# Nanobody variants against Haloferax volcanii 6-phosphogluconate dehydrogenase

The target is the NAD(+)-dependent, decarboxylating 6-phosphogluconate dehydrogenase (gndA) of Haloferax volcanii.

Target sequence: MQLGVIGLGRMGRIVVDRVLDAGHEVVAFDLSAEAVAAAADAGAEPADSVADLVDRLGDDKRIWLMVPAGDAVDATLDDLDPHLDGDDVVVDGGNSHFEESVRRAEACSAAYLDCGTSGGPAGAELGFSLMVGGPQWAYDELTPVFDAVATGPDGHGHMGDSGSGHYVKMVHNGVEYALMQAYGEGFELLAEGRYDLDLESVAKTWNNGAVIRSWLLELCEEAFREEGSDLGDVDDHVAGGSTGTWTVQEALEQEVPVPLIYQSLAERFGSRADDRFSRRLANRLRYGFGRHEVARKDD

Starting nanobody (VHH), numbered sequentially along the chain: QVQLVETGGGLVQPGGSLRLSCTASGFTFMWYAMNWVRQAPGKGLEWLSLIGWSGASTLYADSVKGRFTISRDNAKNTLYLQMNSLQPDDTAVYFCARLTYKNNPGSGFRTMTFDVWGQGTQVTVSS

Structure prediction before any mutation:
């Protein structure tokens, strides 16, 4: 089939390359002329605008968006919408909040599929896990494209109504935060505990038959192999957290308890501070309450 | 050396018009999407408009839709902003900025950033 792809960053190029390798045709556009030229070298048909991309597509347009979350998605849809009708399908493969995806699905003249995309840059070799929300007929129509982009036939699925794809992806990232924290705490105990352990060997052993095996644990083994069991010069500042924040906010709104996800998000926030006001106050209160000597900072 | 230079600012009465220019040098202008951004006195930066590398795709902030028009001339390496129906709250320093992308190493999704800025040109709307 013929697919338009708008947004040719690393993830968008993976979509283009995998769809071309499956024998489909691609019309590609990006705000970077260099990115368009690179996609054309790989076999895509270049376009110089959103309008040009639409003109190069046949009837019943199928368009995959891989643009940055936020205003870029809305701008792209504003450019597309005059050219679209109810027989067309737009896939938002980006990392938008699910409520924005619901709003966009309601406003879009085409059928709108929100596609949570997991696997990161490894998707080039392995394919992605795709969590798709929106109209069933539109999902079914794009199955040949999802088969090409996903890790395999079971690597994509229709989650439910509009917004459900980005919603399920959001919750997946919340669970990921909790798992990363749990592995981190476990390996820290082993590293600082009473035995002198080779943590690469521990991670390898665990990942070969233990119930906690995972891709995350494979990445732990790789990290210890590359950095050593002490993690060398790896910093303890943990950036990010937007999808984990969204997960906790949704859980609070739905009154569903997610204490492990919440605690993992709080640990990320704490990792960004070296001089915690809360600990300084607690230390000072020990003097005021119990007459303990207070440690003072050097000037 | 990579450089952006804005011109065309000045004093204008409410309801008036101005055309800003931004001349690029030191890089291949036609490879990049370009932007206009402004900073009103005592305020933060406000993104106004974007134009794609060919000039065919444009985007506007709601605050300026219908009043401002972004354009470019790739042969002259020049970006333009036509500003109509100016009001006192349009008073600001106006900057042109080159768009680039950074990939998030973990997820691979891109973010937009502005890696090259001009010095800015003052626009004052006053009776």
């Amino acid at each position: 089939m013929q697919l338009g792809v708008i947004g040719l960053g690393r993830m968008g190029r993976i979509v283009v390359d995998r769809v071309l390798d499956a024998g489909h045709e691609v019309v590609a556009f990006d705000l970077s002329a260099e990115a368009v030229a690179a996609a054309a070298d790989a076999g895509a048909e270049p376009a110089d605008s959103v309008a040009d991309l639409v003109d190069r597509l046949g009837d019943d347009k199928r368009i995959w968006l891989m643009v940055p979350a936020g205003d870029a998605v809305d701008a792209t849809l504003d450019d597309l919408d005059p050219h679209l009708d109810g027989d067309d399908v737009v896939v938002d493969g980006g990392n938008s909040h699910f409520e924005e995806s619901v709003r966009r699905a309601e406003a879009c003249s085409a059928a709108y599929l929100d596609c949570g995309t997991s696997g990161g840059p490894a998707g080039a070799e392995l394919g992605f896990s795709l969590m798709v929300g929106g109209p069933q007929w539109a999902y079914d129509e794009l199955t040949p494209v999802f088969d090409a982009v996903a890790t395999g036939p079971d690597g994509h699925g229709h989650m439910g109504d509009s917004g459900s794809g980005h919603y399920v992806k959001m919750v997946h990232n919340g669970v990921e935060y909790a798992l990363m924290q749990a592995y981190g705490e476990g390996f820290e105990l082993l590293a600082e505990g009473r035995y002198d352990l080779d943590l690469e060997s521990v991670a390898k052993t665990w990942n070969n038959g233990a119930v906690i095996r995972s891709w995350l644990l494979e990445l732990c083994e790789e990290a210890f192999r590359e950095e050593g069991s002490d993690l060398g010069d790896v910093d303890d500042h943990v950036a990010g957290g937007s999808t984990g924040t969204w997960t906790v906010q949704e859980a609070l709104e739905q009154e569903v308890p997610v204490p492990l996800i919440y605690q993992s998000l709080a640990e990320r926030f704490g990792s960004r501070a070296d001089d915690r006001f809360s600990r300084r106050l607690a230390n000072r209160l020990r003097y005021g309450f119990g007459r303990h000597e207070v440690a003072r900072k050097d000037d | 050396q990579v450089q952006l230079v804005e011109t065309g600012g000045g004093l204008v009465q409410p309801g008036g018009s101005l055309r800003l220019s931004c001349t690029a040098s030191g890089f291949t202008f036609m490879w990049y999407a370009m932007n206009w951004v402004r900073q009103a006195p005592g305020k933060g930066l406000e993104w106004l408009s974007l134009i794609g590398w060919s000039g065919a795709s444009t985007l506007y902030a709601d605050s300026v839709k219908g009043r401002f028009t972004i354009s470019r001339d790739n042969a002259k390496n020049t970006l333009y902003l036509q500003m109509n129906s100016l009001q006192p709250d349009d008073t600001a320093v106006y900057f042109c900025a080159r768009l680039t992308y950074k990939n998030n190493p973990g997820s691979g999704f891109r973010t937009m950033t502005f890696d090259v800025w001009g010095q800015g040109t003052q626009v004052t709307v006053s009776s």

All structures and binding effects described here come from computation, with no experimental measurement behind them.

## CDR3 near target Met11 and Leu31

The first variant carries S107W. In the starting nanobody, Ser107 of CDR3 only grazes target Met11, Gly120 and Pro121. The mutation is expected to reduce affinity sharply. The variant cannot be placed on the target with confidence, so its contacts are unknown. A bulky indole may simply not fit where the serine sits, and the starting design remains the parent sequence.

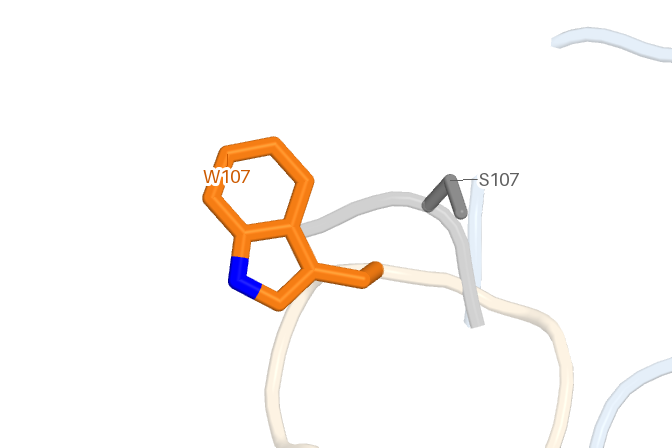
Close-up of S107W, with the old side chain gray and the new one orange; target residues, blue in these views, are too distant to be drawn here. Each close-up shows one of several predicted models, with close polar atoms joined by dashes; the discussion ignores those that don't recur across predictions.

Y101V replaces a CDR3 tyrosine that lightly contacts target Asp30, Leu31 and Pro68. This variant is expected to be a weaker binder than the parent sequence and is set aside. No reliable model of the complex emerges. One possibility is that the short, branched valine cannot fill the space that the ring occupies.

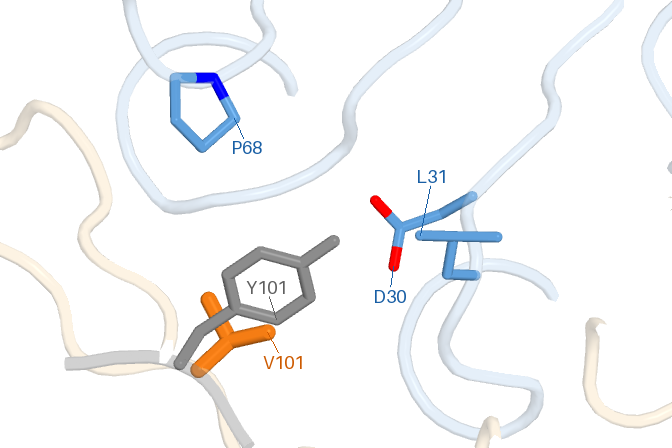
Y101V, shown with target Asp30, Leu31 and Pro68.

G108R puts a long, positively charged side chain on a CDR3 glycine that skims target Arg10, Met11 and Pro121. A much weaker binder is expected, so Gly108 stays. The binding geometry is too uncertain to interpret. The loop may need glycine's small size or backbone freedom, and a positive charge could also be unwelcome near target Arg10.

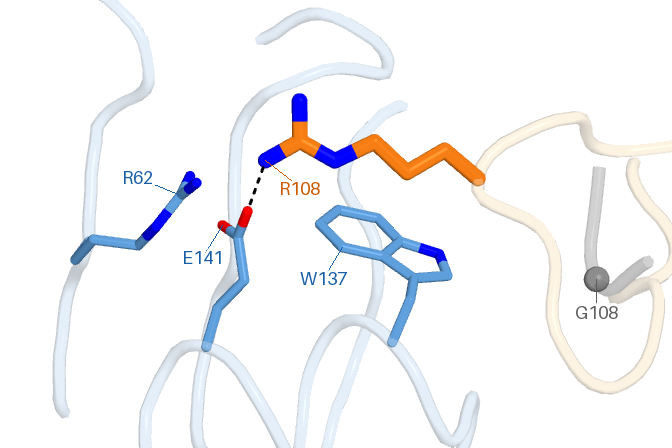
G108R, with the parent binder laid onto the variant's pose and target Arg62, Trp137 and Glu141 drawn.

Y101F removes only the hydroxyl from binder Tyr101, which lies at the fringe of target Asp30, Leu31 and Pro68. The mutation is expected to enhance affinity greatly, and the variant becomes the parent sequence. Phe101 now rests against target Leu31. Taken with the valine result, this suggests that the site suits a large, nonpolar ring. The tyrosine hydroxyl may be costly to bury without a good hydrogen-bond partner.

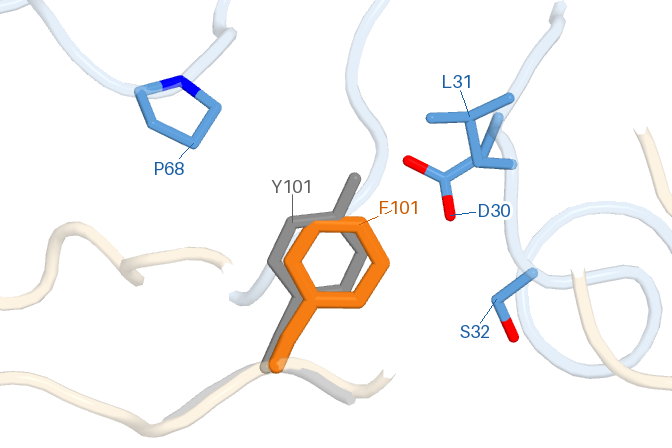
Y101F, shown with target Asp30, Leu31, Ser32 and Pro68.

The next variant makes G108R with Phe101 in place. Binder Gly108 still has only marginal contact with target Arg10, Met11 and Pro121. Here too the mutation is expected to reduce affinity severely, and it is dropped. The complex again has no dependable geometry. The same outcome in both backgrounds points to a local problem with arginine, though size, charge and loop shape cannot be told apart as causes.

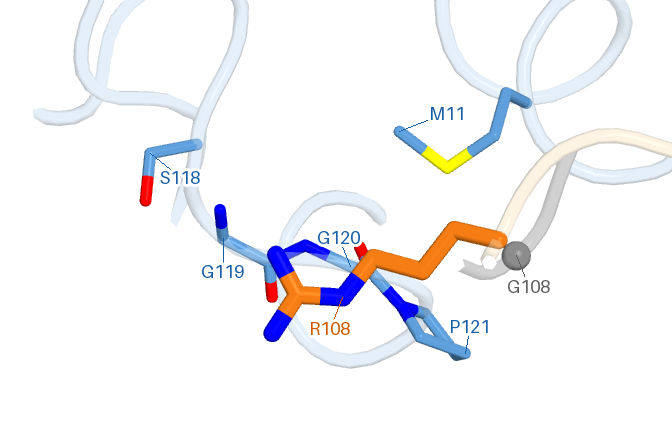
G108R, shown with target Met11, Ser118, Gly119, Gly120 and Pro121.

## The loops near target Ala75 and Ala33

L59Y+S107T changes two loops at once. Leu59 in CDR2 lies against target Ala75, while Ser107 in CDR3 brushes target Met11 and Gly120. The variant is expected to be a stronger binder, and both mutations enter the parent sequence.

Tyr59 keeps the Ala75 contact and reaches further along that target helix, packing against Asp79 and hydrogen bonding to it. Thr107 remains peripheral, near target Met11, Gly120 and Pro121. Elsewhere, binder Phe101 loses its packing with target Leu31, as does binder Met112 with target Ala72. The new hydrogen bond is a plausible contributor, but neither mutation is tested alone, so the gain belongs to the pair.

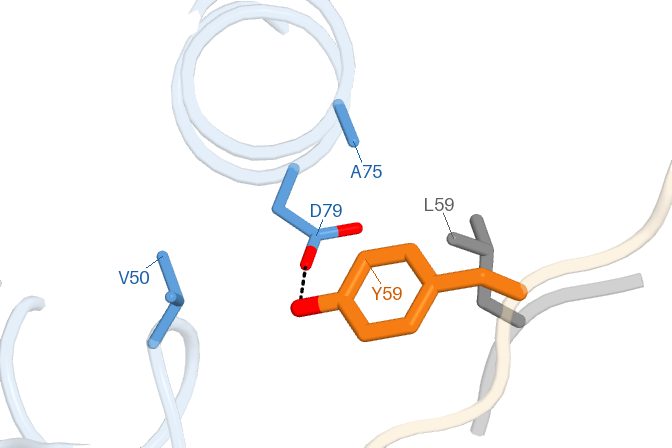
L59Y, shown with target Val50, Ala75 and Asp79.

In CDR1, M30Y replaces a methionine that just reaches target Ala33. Affinity is expected to stay about the same, and the parent sequence keeps Met30. Tyr30 does settle more closely against that alanine, but covering a little more of such a small residue probably adds little.

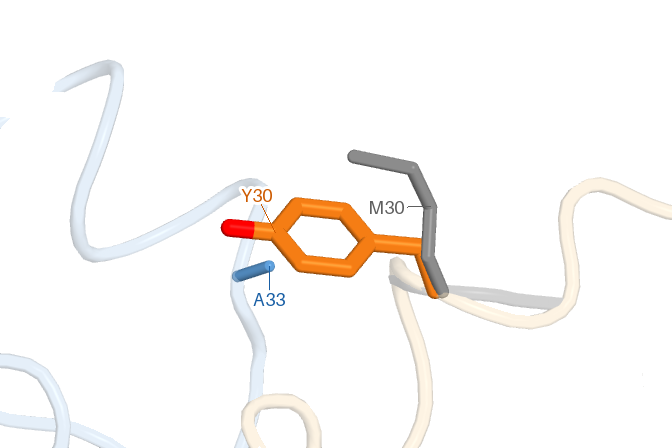
M30Y, shown with target Ala33.

## CDR3 near target Asp30 and Arg10

F101K introduces a charge in place of binder Phe101, which in the current parent sequence only loosely touches target Asp30, Leu31 and Pro68. The variant is expected to be a far weaker binder and is discarded. Lysine could in principle pair with Asp30, but no trustworthy placement is found to support that. As with the tyrosine hydroxyl, a polar group seems poorly suited here, and the ring is lost as well. A position can apparently matter a great deal even when its contacts look light.

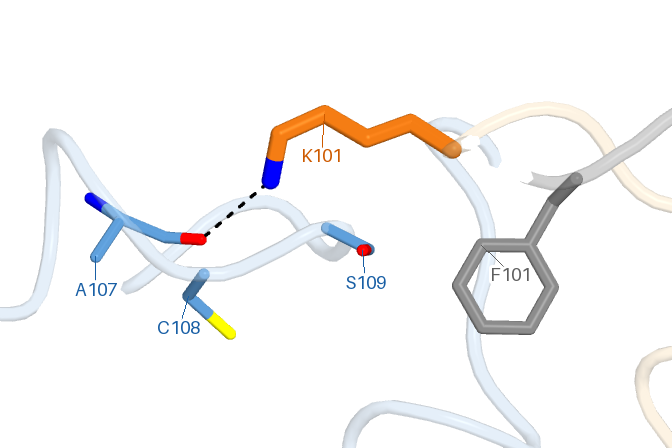
F101K, with the parent binder laid onto the variant's pose and target Ala107, Cys108 and Ser109 drawn.

N103D adds a negative charge at CDR3 Asn103, which has no consistent contact with the target. Essentially no change in affinity is expected, so the parent sequence stands. Asp103 makes only glancing contact with target Arg10, perhaps because it is too short to pair well. Binder Trp31 gains packing with target Ala37, and binder Phe101 with target Leu31, without evident benefit.

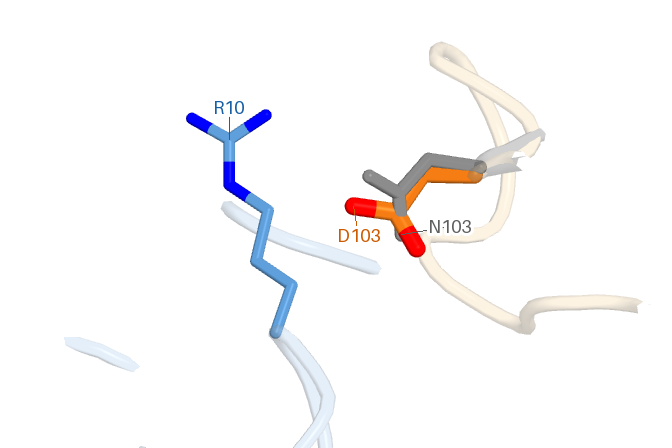
N103D, shown with target Arg10.

R110K keeps the positive charge of CDR3 Arg110, which lies against target Gly9 and forms a salt bridge with target Asp30. This mutation is expected to reduce affinity greatly, and Arg110 is retained. Lys110 still pairs with Asp30 but packs against target Pro68 instead of Gly9.

Other contacts shift too. Binder Trp31 loses its packing with target Ala33 and Glu34, and binder Leu99 with target Leu31. In exchange, binder Phe101 meets Leu31, and binder Asn103 hydrogen bonds to the backbone of target Arg10. Charge alone seems insufficient, and the flat guanidinium group may help seat the whole nanobody.

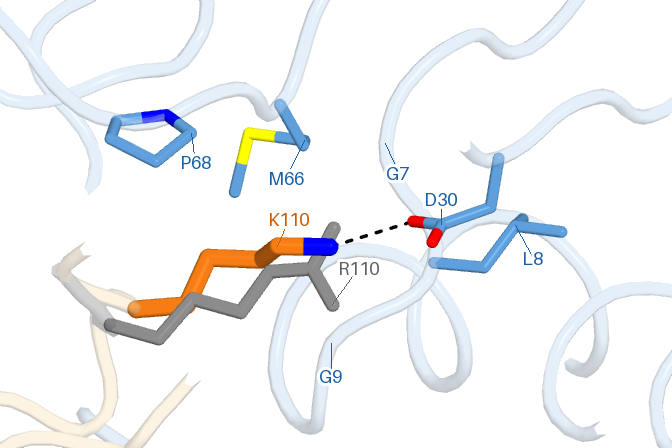
R110K, shown with target Gly7, Leu8, Gly9, Asp30, Met66 and Pro68.

N103E places glutamate at binder Asn103, still without a steady partner on the target. The variant is expected to be a slightly stronger binder and becomes the parent sequence. Glu103 packs against target Arg10 and forms a salt bridge with it. Its extra methylene probably supplies the reach that aspartate lacks. The small gain would fit an ion pair that has to compete with water.

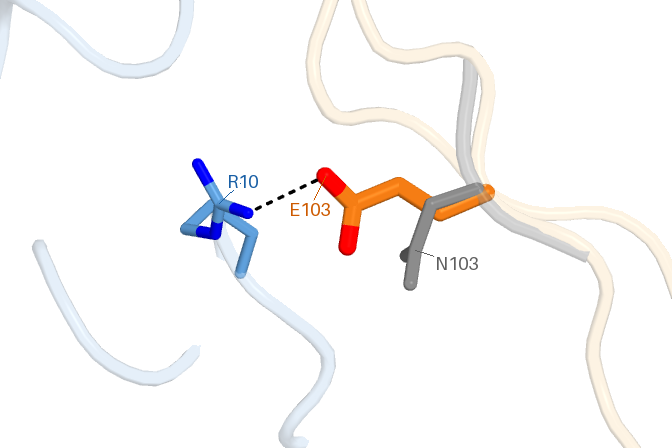
N103E, shown with target Arg10.

## The loops around target Ala33 and Asp48

W53I exchanges a CDR2 tryptophan for a smaller hydrophobic residue. Trp53 hydrogen bonds to the backbone of target Asp30 and lies across target Leu31, Ser32, Ala33, Val36 and Asp48. A far weaker binder is expected, and the mutation is not kept.

Of these partners, Ile53 retains only Ala33. Binder Trp31 also loses its backbone hydrogen bond to target Ala33 and its packing with Ala33 and Glu34. A new hydrogen bond from binder Ser57 to the backbone of target Val50 and a salt bridge from binder Lys65 to target Asp78 do not compensate. The broad indole, with its hydrogen-bond donor, likely anchors this region and helps position CDR1.

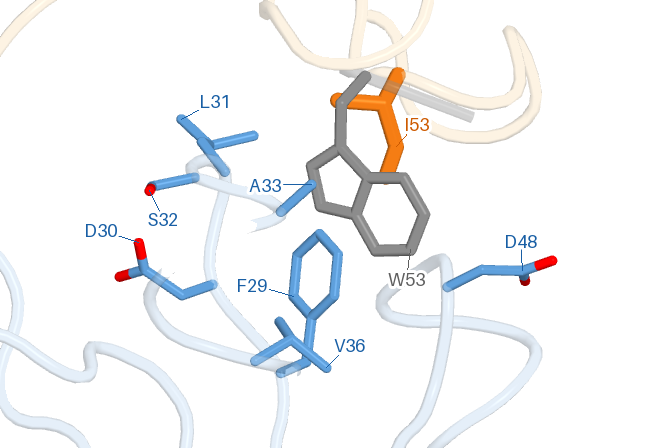
W53I, shown with target Phe29, Asp30, Leu31, Ser32, Ala33, Val36 and Asp48.

S54Y+M112D alters CDR2 and CDR3 together. Binder Ser54 touches target Asp48 and hydrogen bonds to its backbone, while binder Met112 now rests on target Pro68. The pair is expected to reduce affinity sharply, leaving the parent sequence unchanged. Tyr54 still contacts Asp48 but lacks the hydrogen bond, and Asp112 hardly reaches Pro68. The missing bond, the replacement of a nonpolar contact by a charge, or both could be responsible.

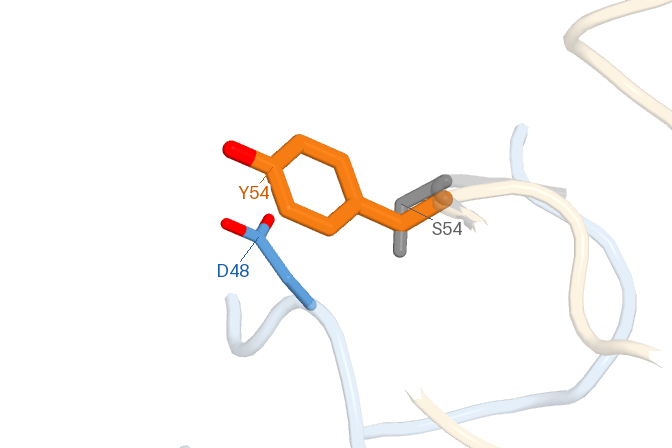
S54Y, shown with target Asp48.

W31R replaces CDR1 Trp31, which packs against target Ala33 and Glu34 and shares a backbone-to-backbone hydrogen bond with that alanine. The expected affinity is roughly unchanged, and Trp31 stays. Arg31 preserves the hydrogen bond and the Ala33 packing but not the Glu34 contact. This position may contribute mainly through its backbone, which either residue can supply.

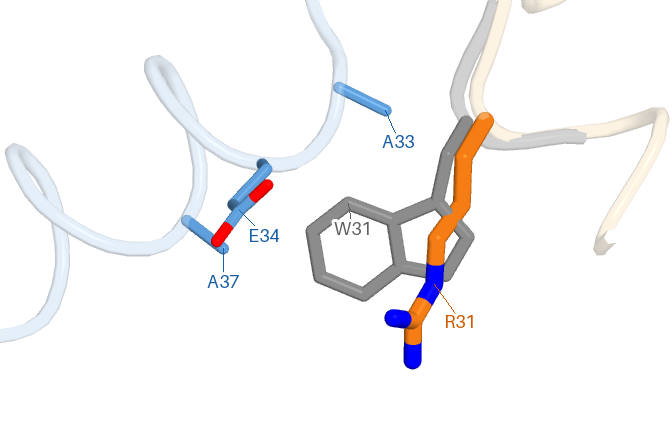
W31R, shown with target Ala33, Glu34 and Ala37.

## The interface as a whole

The best design of the series carries L59Y+Y101F+N103E+S107T. It is expected to be a much stronger binder than the starting nanobody, and its interface is predicted with confidence.

Final sequence: QVQLVETGGGLVQPGGSLRLSCTASGFTFMWYAMNWVRQAPGKGLEWLSLIGWSGASTYYADSVKGRFTISRDNAKNTLYLQMNSLQPDDTAVYFCARLTFKENPGTGFRTMTFDVWGQGTQVTVSS

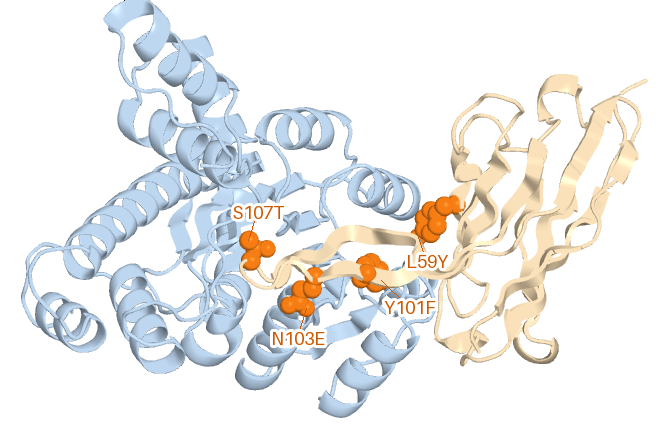
The whole final complex, with the target pale blue, the binder pale orange and the side chains that differ from the start as orange spheres.

The predictions favor a binder built around the target loop at Asp30 and Leu31. Binder Trp53 supplies a broad aromatic surface and a hydrogen bond to the backbone, while binder Arg110 pairs with Asp30 and lies against target Gly9. Position 101 does best with phenylalanine, whose nonpolar ring ends up on target Pro68 along with binder Met112. Binder Ala33, Leu50 and Leu99 pack around target Leu31, and binder Phe109 covers target Met11, Met66, Gly94 and Asn95, although no variant tests these positions.

Around this core, the predictions slightly favor glutamate at binder position 103, long enough to reach target Arg10. They also favor Tyr59, hydrogen bonded to target Asp79, in combination with Thr107. CDR1 appears more tolerant, accepting tyrosine at 30 or arginine at 31 with little predicted change.

On the binder, the predictions argue against tryptophan at 107, arginine at 108, and small or polar side chains at 101. They also disfavor combining tyrosine at 54 with aspartate at 112. Even swaps that preserve general character, such as isoleucine for Trp53 or lysine for Arg110, are expected to reduce affinity greatly, which suggests that these sites need a particular shape as well as suitable chemistry.